Student: The target is the HTH-type transcriptional repressor NsrR from Actinomycetes.

Target sequence: MKLSAYTDVCLRVLMTLAAAEGERVTSQQIADRIQVPYNHVIKAVAELRRRGTIEVLRGRNGGATIAEAGLDQRVGELVRALSSRDEVIDCAGHETGVPCPFAADCRLREALARAREAFMAELDLLTVRDLVRPGRAGATGPVSLGLPAMGSHAATV

Starting minibinder: NSPAEEEERGVKEYLVGEMYEWLKRNAPPHKVREFERILRENEGDAEKSFDGMMRFMDEYDQQ

Here is the predicted structure of the unmutated complex.
Amino acid sequence: MKLSAYTDVCLRVLMTLAAAEGERVTSQQIADRIQVPYNHVIKAVAELRRRGTIEVLRGRNGGATIAEAGLDQRVGELVRALSSRDEVIDCAGHETGVPCPFAADCRLREALARAREAFMAELDLLTVRDLVRPGRAGATGPVSLGLPAMGSHAATV
Amino acid sequence: NSPAEEEERGVKEYLVGEMYEWLKRNAPPHKVREFERILRENEGDAEKSFDGMMRFMDEYDQQ
């Protein structure tokens, strides 16, 4: 199973903004941080803005910030929405121009559809907020979010 | 026309403009002319210009 480059960039942009904890980040700063060409970042920013997951400020002091709806975004829901194809194997023939001859009644196709749904269902258990929680092993990833100062209710991990 | 709708229009125009500036610096001239045609065809309509940009970039990324 492989996510499209577009979906990958969208997720990385969203995580970058979520890790910034509401700080404004320019599209060029995002591109530099995730090592993705600027035009790919602008396309992702446009999509994430259209979905309400981020906010965009115009002008020379502009940039993007995470929105509350973006933090609450379930990962599997976003991945499904951004996917251009629903199938693990090219049963519809998008690459070849010819649909697979077994497409109408194929046990392999059915098995792969269940596997894909299991993959997506795991991602449905996570929000963007969960992805930027504090890491146990170190500080090398997205910003870790813990609740140590308050003797807290545990956040979902 | 509410303030929220004007803000949405302005953000769409801004993002289209940002992409256009990038294309002028980085894309082959024929791609820039193609994008300029989309802008001219949708002049004055931020929503259509934004949708045109998104479709254009989908095709551009496949190349």
């Amino acid at each position: 199973m492989k996510l499209s480059a577009y979906t990958d960039v969208c997720l990385r942009v969203l995580m970058t903004l979520a890790a910034a904890e509401g700080e404004r980040v320019t599209s060029q700063q995002i591109a530099d941080r995730i090592q993705v060409p600027y035009n790919h970042v602008i396309k992702a920013v446009a999509e994430l803005r259209r979905r309400g997951t981020i906010e965009v400020l115009r002008g020379r002091n502009g940039g993007a910030t995470i929105a509350e709806a973006g933090l609450d975004q379930r990962v599997g829901e976003l991945v499904r929405a951004l996917s251009s194809r629903d199938e693990v194997i090219d049963c519809a023939g998008h690459e070849t121009g010819v649909p697979c001859p077994f497409a109408a009644d194929c046990r392999l196709r059915e098995a792969l559809a269940r596997a894909r749904e299991a993959f997506m269902a795991e991602l449905d258990l996570l929000t963007v907020r969960d992805l930027v929680r504090p890491g146990r092993a170190g500080a090398t990833g997205p910003v870790s979010l813990g609740l140590p100062a308050m003797g807290s209710h545990a956040a979902t991990v | 026309n509410s303030p929220a709708e004007e803000e949405e229009r302005g953000v769409k125009e801004y993002l289209v403009g940002e992409m256009y500036e990038w294309l002028k610096r980085n894309a082959p001239p024929h791609k820039v002319r193609e994008f300029e045609r989309i802008l001219r065809e949708n002049e004055g309509d931020a929503e259509k210009s934004f949708d045109g940009m998104m479709r254009f970039m989908d095709e551009y990324d496949q190349q």

Tutor: All structures and binding outcomes here are computational predictions, and none has been measured.

Student: What does Leu15His + Met19Ala + Trp22Phe do to the binder?

Tutor: The model rates it less likely to bind than the starting design, which remains our reference, the best so far. In helix 1, position 15 shifts from target Ala46 to Val45 and Val56. Ala19 loses methionine's packing against target Asn39 and Ile42, and Phe22 keeps target Tyr38 but loses Asn39. Binder Glu18 gains a hydrogen bond to target Ser27. No single mutation can be blamed.

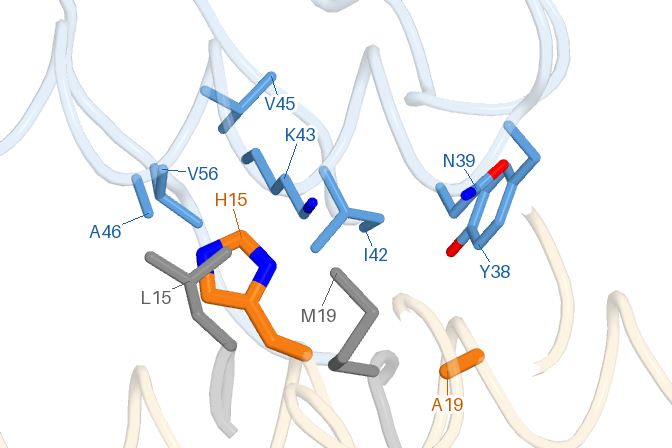
Leu15His + Met19Ala near target Tyr38, Ile42 and Ala46, with old side chains gray, new ones orange and target residues blue. The close-ups each come from a single predicted structure, whose polar contacts are dashed; the description keeps to bonds found in a majority of the models.

Student: What about Met19His?

Tutor: It is also less likely to bind, by the model, and has no reliable pose. Methionine lies against target Asn39 and Ile42, where a rigid, polar ring may fit poorly.

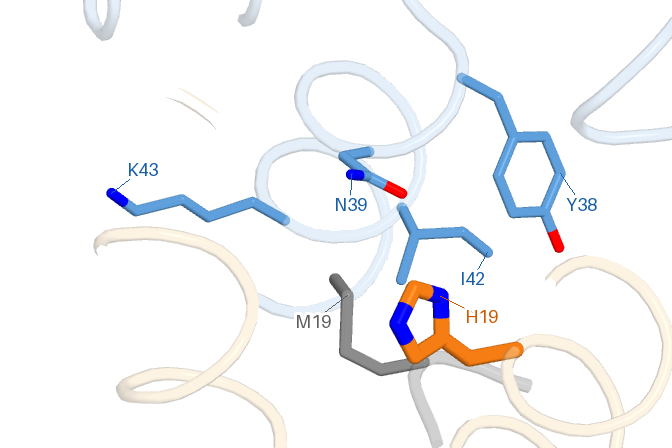
Met19His beside target Tyr38, Asn39, Ile42 and Lys43.

Student: And Tyr14Lys?

Tutor: The predicted chance of binding falls. In helix 1, tyrosine rests on target Val56 and Arg58, whereas lysine contacts Leu57 and Arg58. Swapping a broad ring for a positive charge beside an arginine is plausibly unfavorable.

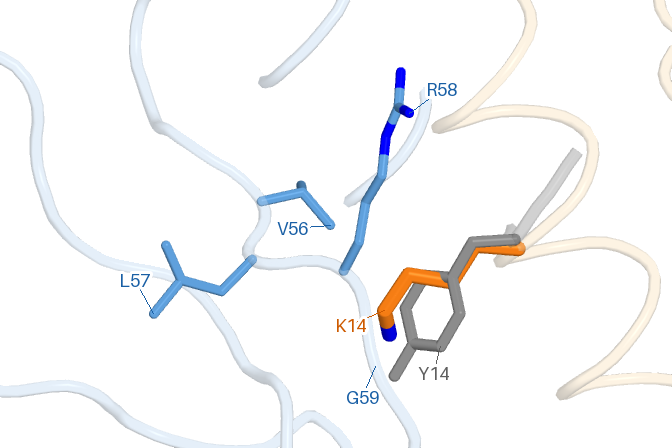
Tyr14Lys with target Val56, Leu57, Arg58 and Gly59.

Student: How does Val11Tyr + Met54Glu + Tyr60His fare?

Tutor: The model finds it far less likely to bind and cannot place it confidently. In the reference, Val11 nestles against target Arg49, Val56 and Arg58. On helix 3, Met54 covers target Lys43 and Ala46, while Tyr60 grazes target Asn39. Bulk at 11 or charge at 54 could disrupt packing, but their effects aren't separated.

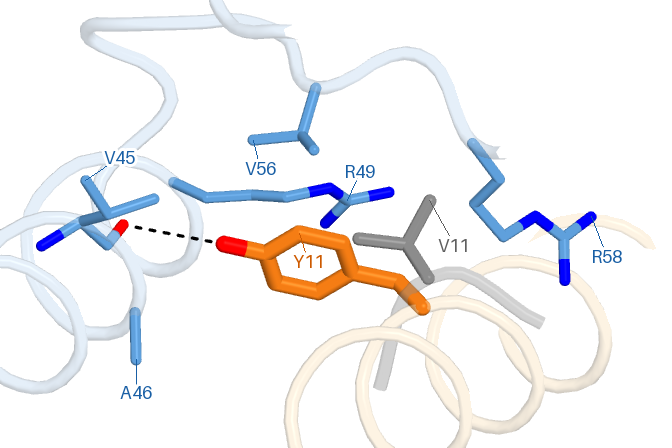
Val11Tyr among target Arg49, Val56 and Arg58.

Student: What happens with Phe50His?

Tutor: This mutant is more likely to bind, by the model, and becomes the reference. Phenylalanine on helix 3 packs against target Ala46, which histidine only brushes. Binder Tyr14 gains a hydrogen bond to the target's Gly59 backbone, while binder Asp61 loses its bond to target His40. These contacts don't clearly explain the gain.

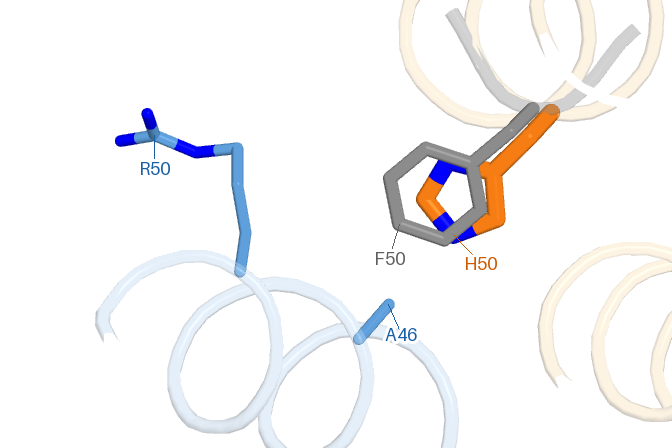
Phe50His near target Ala46 and Arg50.

Student: And Glu8Lys + His50Gln + Met54Ala?

Tutor: Binding becomes far less likely in the model. Lys8, in helix 1, loses glutamate's salt bridge to target Arg49, and Ala54 gives up most of methionine's contact with target Lys43 and Ala46. Binder Asp61 also loses its bridge to target Lys43. Charge reversal and lost packing may outweigh the gains, which include Gln50's hydrogen bond to the target's Ala46 backbone.

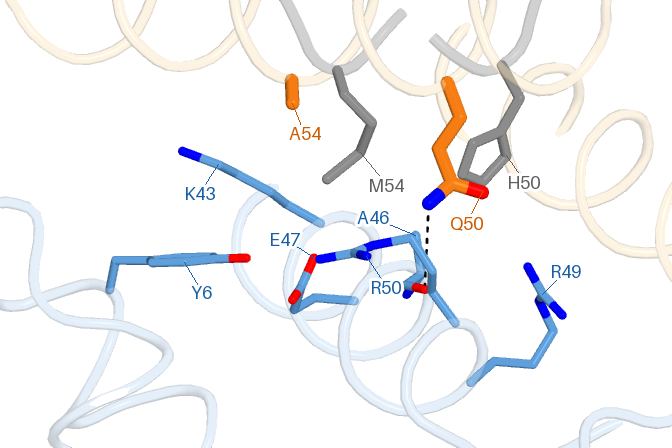
His50Gln + Met54Ala with target Lys43, Ala46 and Arg49.

Student: What does Asp51Glu do?

Tutor: The modelled likelihood of binding is about the same, so the reference stays. Neither acid at this helix 3 position makes lasting contact with the target.

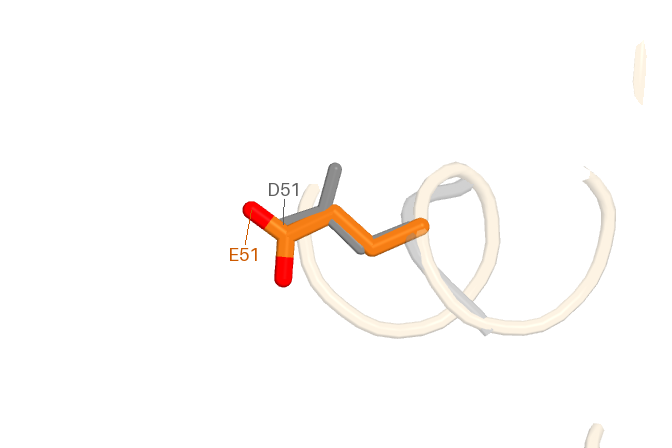
Asp51Glu, with no target residue near enough to draw.

Student: How about Glu7Trp?

Tutor: By the model, it is far less likely to bind. Glutamate in helix 1 forms a salt bridge with target Arg58. Tryptophan still leans on that arginine but cannot pair with its charge, which suggests the charge matters more than added surface.

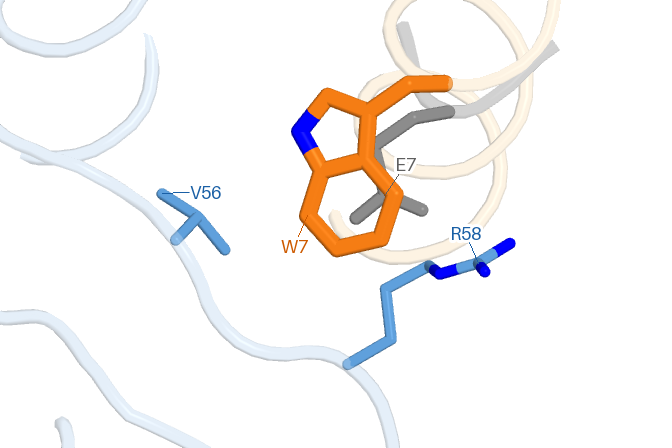
Glu7Trp beside target Val56 and Arg58.

Student: And Asn1Gln?

Tutor: The prediction is essentially unchanged, and the mutation isn't kept. Both residues sit in the binder's terminal loop without a steady hold on the target.

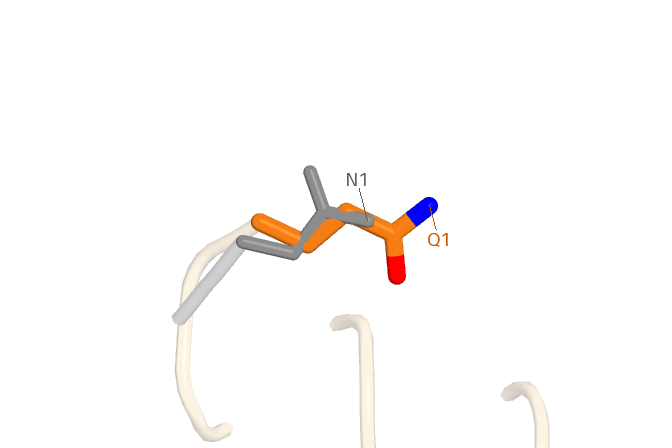
Asn1Gln, with no target residue within drawing range.

Student: What comes of Glu8Ala + Tyr14Phe + Leu15Phe?

Tutor: The model makes this mutant less likely to bind. Ala8 drops the salt bridge to target Arg49, Phe14 lacks the hydroxyl to bond with target Gly59, and binder Glu7 loses its bridge to target Arg58. Phe15 spreads over target Ile42, Val45 and Ala46, and hydrogen bonds form further along helix 1, but these apparently don't compensate.

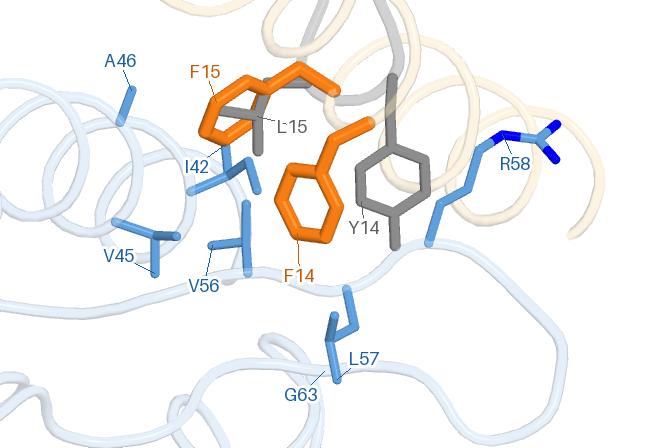
Tyr14Phe + Leu15Phe with target Ile42, Val45, Ala46, Val56 and Arg58.

Student: What about Met19Ala + Pro29Gln + Asp51Glu?

Tutor: Binding is predicted to be more likely, and all three mutations enter the reference. Ala19 leaves target Asn39 and Ile42 and just skims Tyr38. Binder Glu18, Trp22 and the Met57 backbone gain hydrogen bonds to target Ser27, Gln28 and Asn39, respectively. Losses include binder Tyr14's bond to target Gly59 and binder Asp61's bridge to target Lys43.

Neither Gln29, in helix 2, nor Glu51 steadily contacts the target, so the smaller residue at 19 may let the binder settle differently. That remains an inference: Met19Ala is not isolated, and it also appears in the unfavorable first mutant.

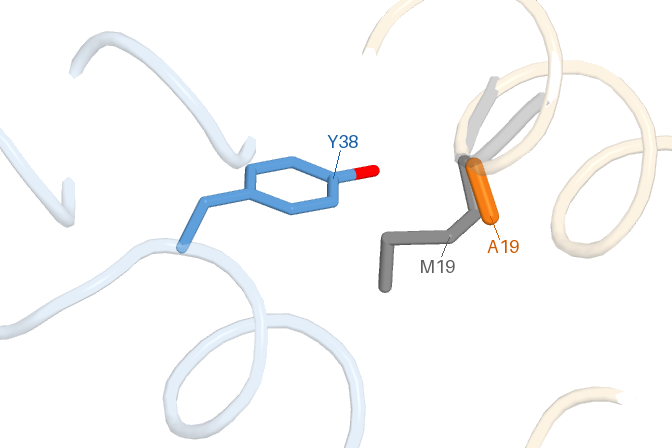
Met19Ala near target Tyr38, with the unmutated binder overlaid on the mutant's pose.

Student: And Trp22His?

Tutor: That lowers the modelled chance of binding. Like tryptophan, histidine hydrogen-bonds to target Gln28 and rests on Tyr38. Elsewhere, new bonds to the target backbone appear, but binder Leu15 and Met54 both lose target Ala46. The larger ring may help seat the whole interface.

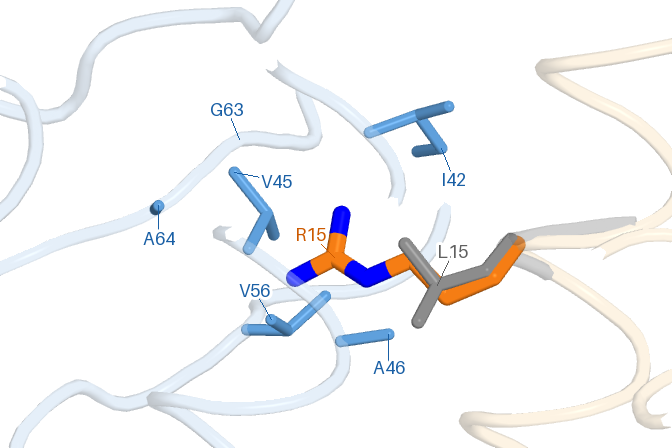
Trp22His beside target Gln28 and Tyr38.

Student: How does Leu15Arg fare?

Tutor: It is far less likely to bind, by the model, with no dependable pose. Leucine meets target Ala46, a nonpolar spot that probably cannot accommodate a long, charged side chain.

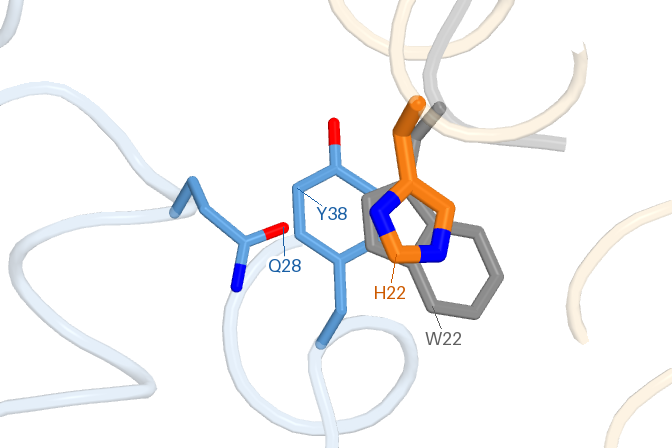
Leu15Arg overlaid on the reference pose, near target Ile42, Val45, Ala46 and Val56.

Student: What does Tyr14Phe do alone?

Tutor: The predicted likelihood of binding drops sharply. The ring still lies on target Val56, Arg58 and Gly59 but no longer reaches Gly62, and binder Glu18 loses its hydrogen bond to target Ser27. Tyrosine's hydroxyl seems to matter near this glycine-rich loop, although it has no hydrogen bond to the target in this reference, so the contacts only partly explain so large a drop.

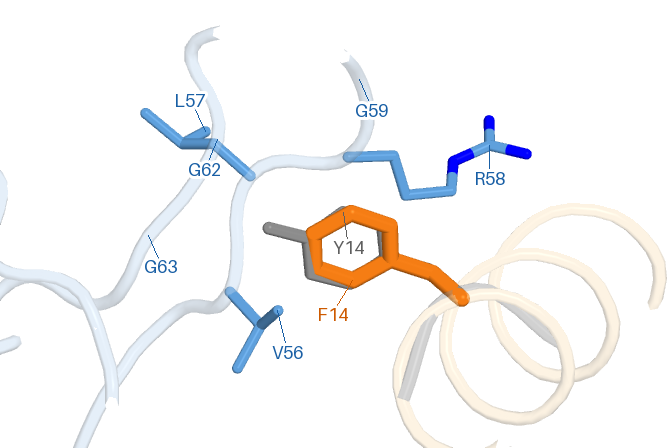
Tyr14Phe with target Val56, Arg58, Gly59 and Gly62.

Student: And Glu8His + Glu18Asp + Ala19Gln?

Tutor: The model judges it far less likely to bind and leaves its placement uncertain. His8 removes the negative partner of target Arg49, Asp18 shortens the side chain that bonds to target Ser27 and Tyr38, and Gln19 adds bulk near Tyr38. Their individual effects can't be read from this mutant.

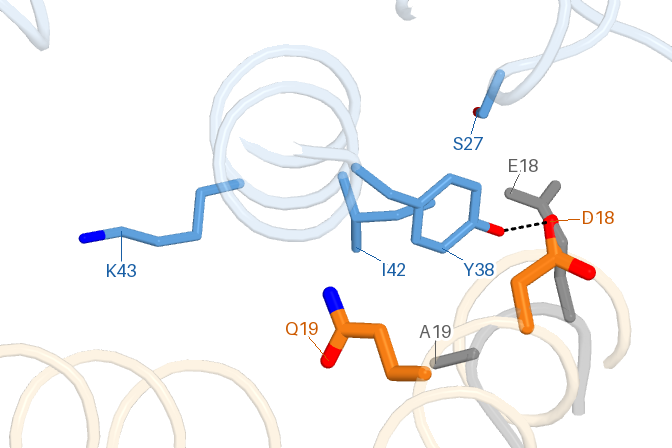
Glu18Asp + Ala19Gln near target Ser27, Tyr38, Ile42 and Lys43.

Student: What about Glu18Asp alone?

Tutor: It is more likely to bind, by the model, and becomes the reference. Aspartate gives up target Ser27 but keeps a hydrogen bond to Tyr38, and the binder backbone at 18 and 19 now bonds to that tyrosine too. The shorter acid may let helix 1 approach more closely. The preceding drop therefore probably involves Glu8His, Ala19Gln or the combination.

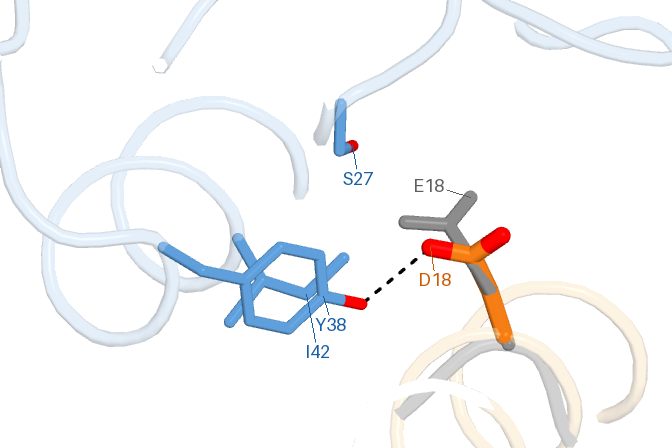
Glu18Asp beside target Ser27, Tyr38 and Ile42.

Student: What happens with Glu7Tyr + Glu8Asp + Met57Glu?

Tutor: Binding is far less likely in the prediction, and no trustworthy pose emerges. The reference's Glu7 and Glu8 pair with target Arg58 and Arg49; tyrosine removes a charge and aspartate shortens the reach. On helix 3, Met57 lies across target Asn39, Ile42 and Lys43, where glutamate may pack poorly. Any of these could contribute.

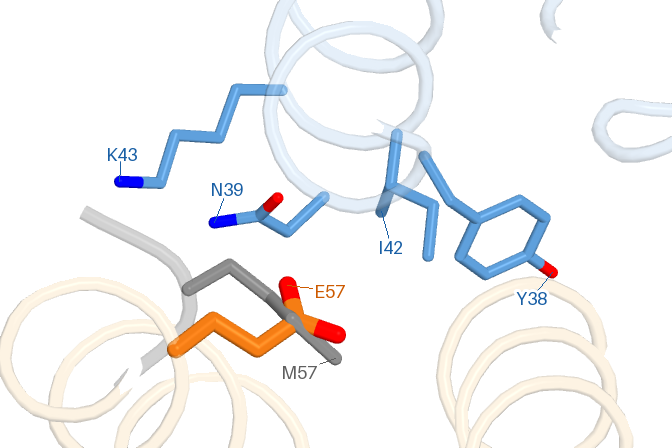
Met57Glu among target Tyr38, Asn39, Ile42 and Lys43.

Student: And Val11Ala + Tyr14Arg + Asp58Pro?

Tutor: This mutant is far less likely to bind, by the model, and its pose is unresolved. Ala11 trims a side chain that meets target Arg49 and Val56. Arg14 puts positive charge near target Arg58, replacing a tyrosine that now bonds to the target's Gly63 backbone. Pro58 removes the acid paired with target Lys43 and may distort helix 3. The blame can't be apportioned.

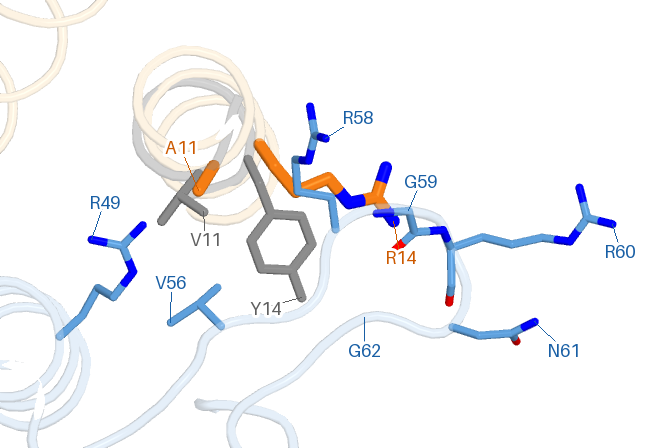
Val11Ala + Tyr14Arg overlaid on the reference pose, near target Arg49, Val56, Arg58 and Gly62.

Student: How about Met54Phe?

Tutor: The model gives it a much lower chance of binding. Phenylalanine keeps target Lys43 and Ala46 and adds Ile42, but binder Met57 loses its packing on target Ile42 and Lys43 and its backbone bond to Asn39. The rigid ring appears to displace its neighbor.

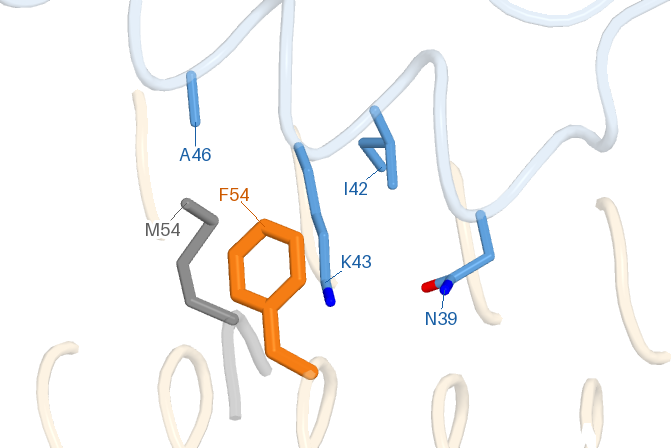
Met54Phe with target Asn39, Ile42, Lys43 and Ala46.

Student: Which design is best overall?

Tutor: The one carrying Glu18Asp + Met19Ala + Pro29Gln + Phe50His + Asp51Glu. By the model, it is far more likely to bind than the starting design, and its interface is confidently predicted.

Final sequence: NSPAEEEERGVKEYLVGDAYEWLKRNAPQHKVREFERILRENEGDAEKSHEGMMRFMDEYDQQ

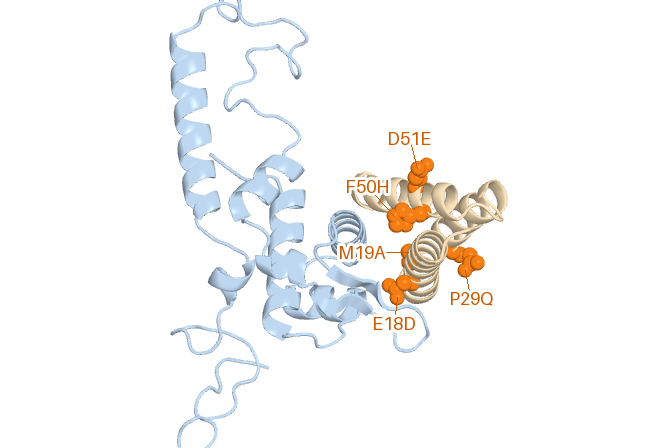
The final complex, with the target pale blue, the binder pale orange and side chains that differ from the start as orange spheres.

Student: What does this target want from a binder?

Tutor: On helix 1, the predictions favor glutamates at 7 and 8 to pair with target Arg58 and Arg49, nonpolar Val11 and Leu15 against target Val56 and Ala46, and Tyr14, hydroxyl included, at the target's glycine-rich loop. Around target Tyr38, they favor a short acid at 18, probably a small residue at 19, and tryptophan at 22.

On helix 3, they favor flexible methionines at 54 and 57 over the target helix from Asn39 to Ala46, and histidine over phenylalanine at 50. The best design also pairs Asp58 with target Lys43 and Asp61 with target Asn39 and His40, though no mutant isolates either.

The predictions argue against removing the acids that face the target's arginines, placing positive charge at binder positions 14 or 15, shrinking the ring at 22, or putting histidine at 19 or phenylalanine at 54.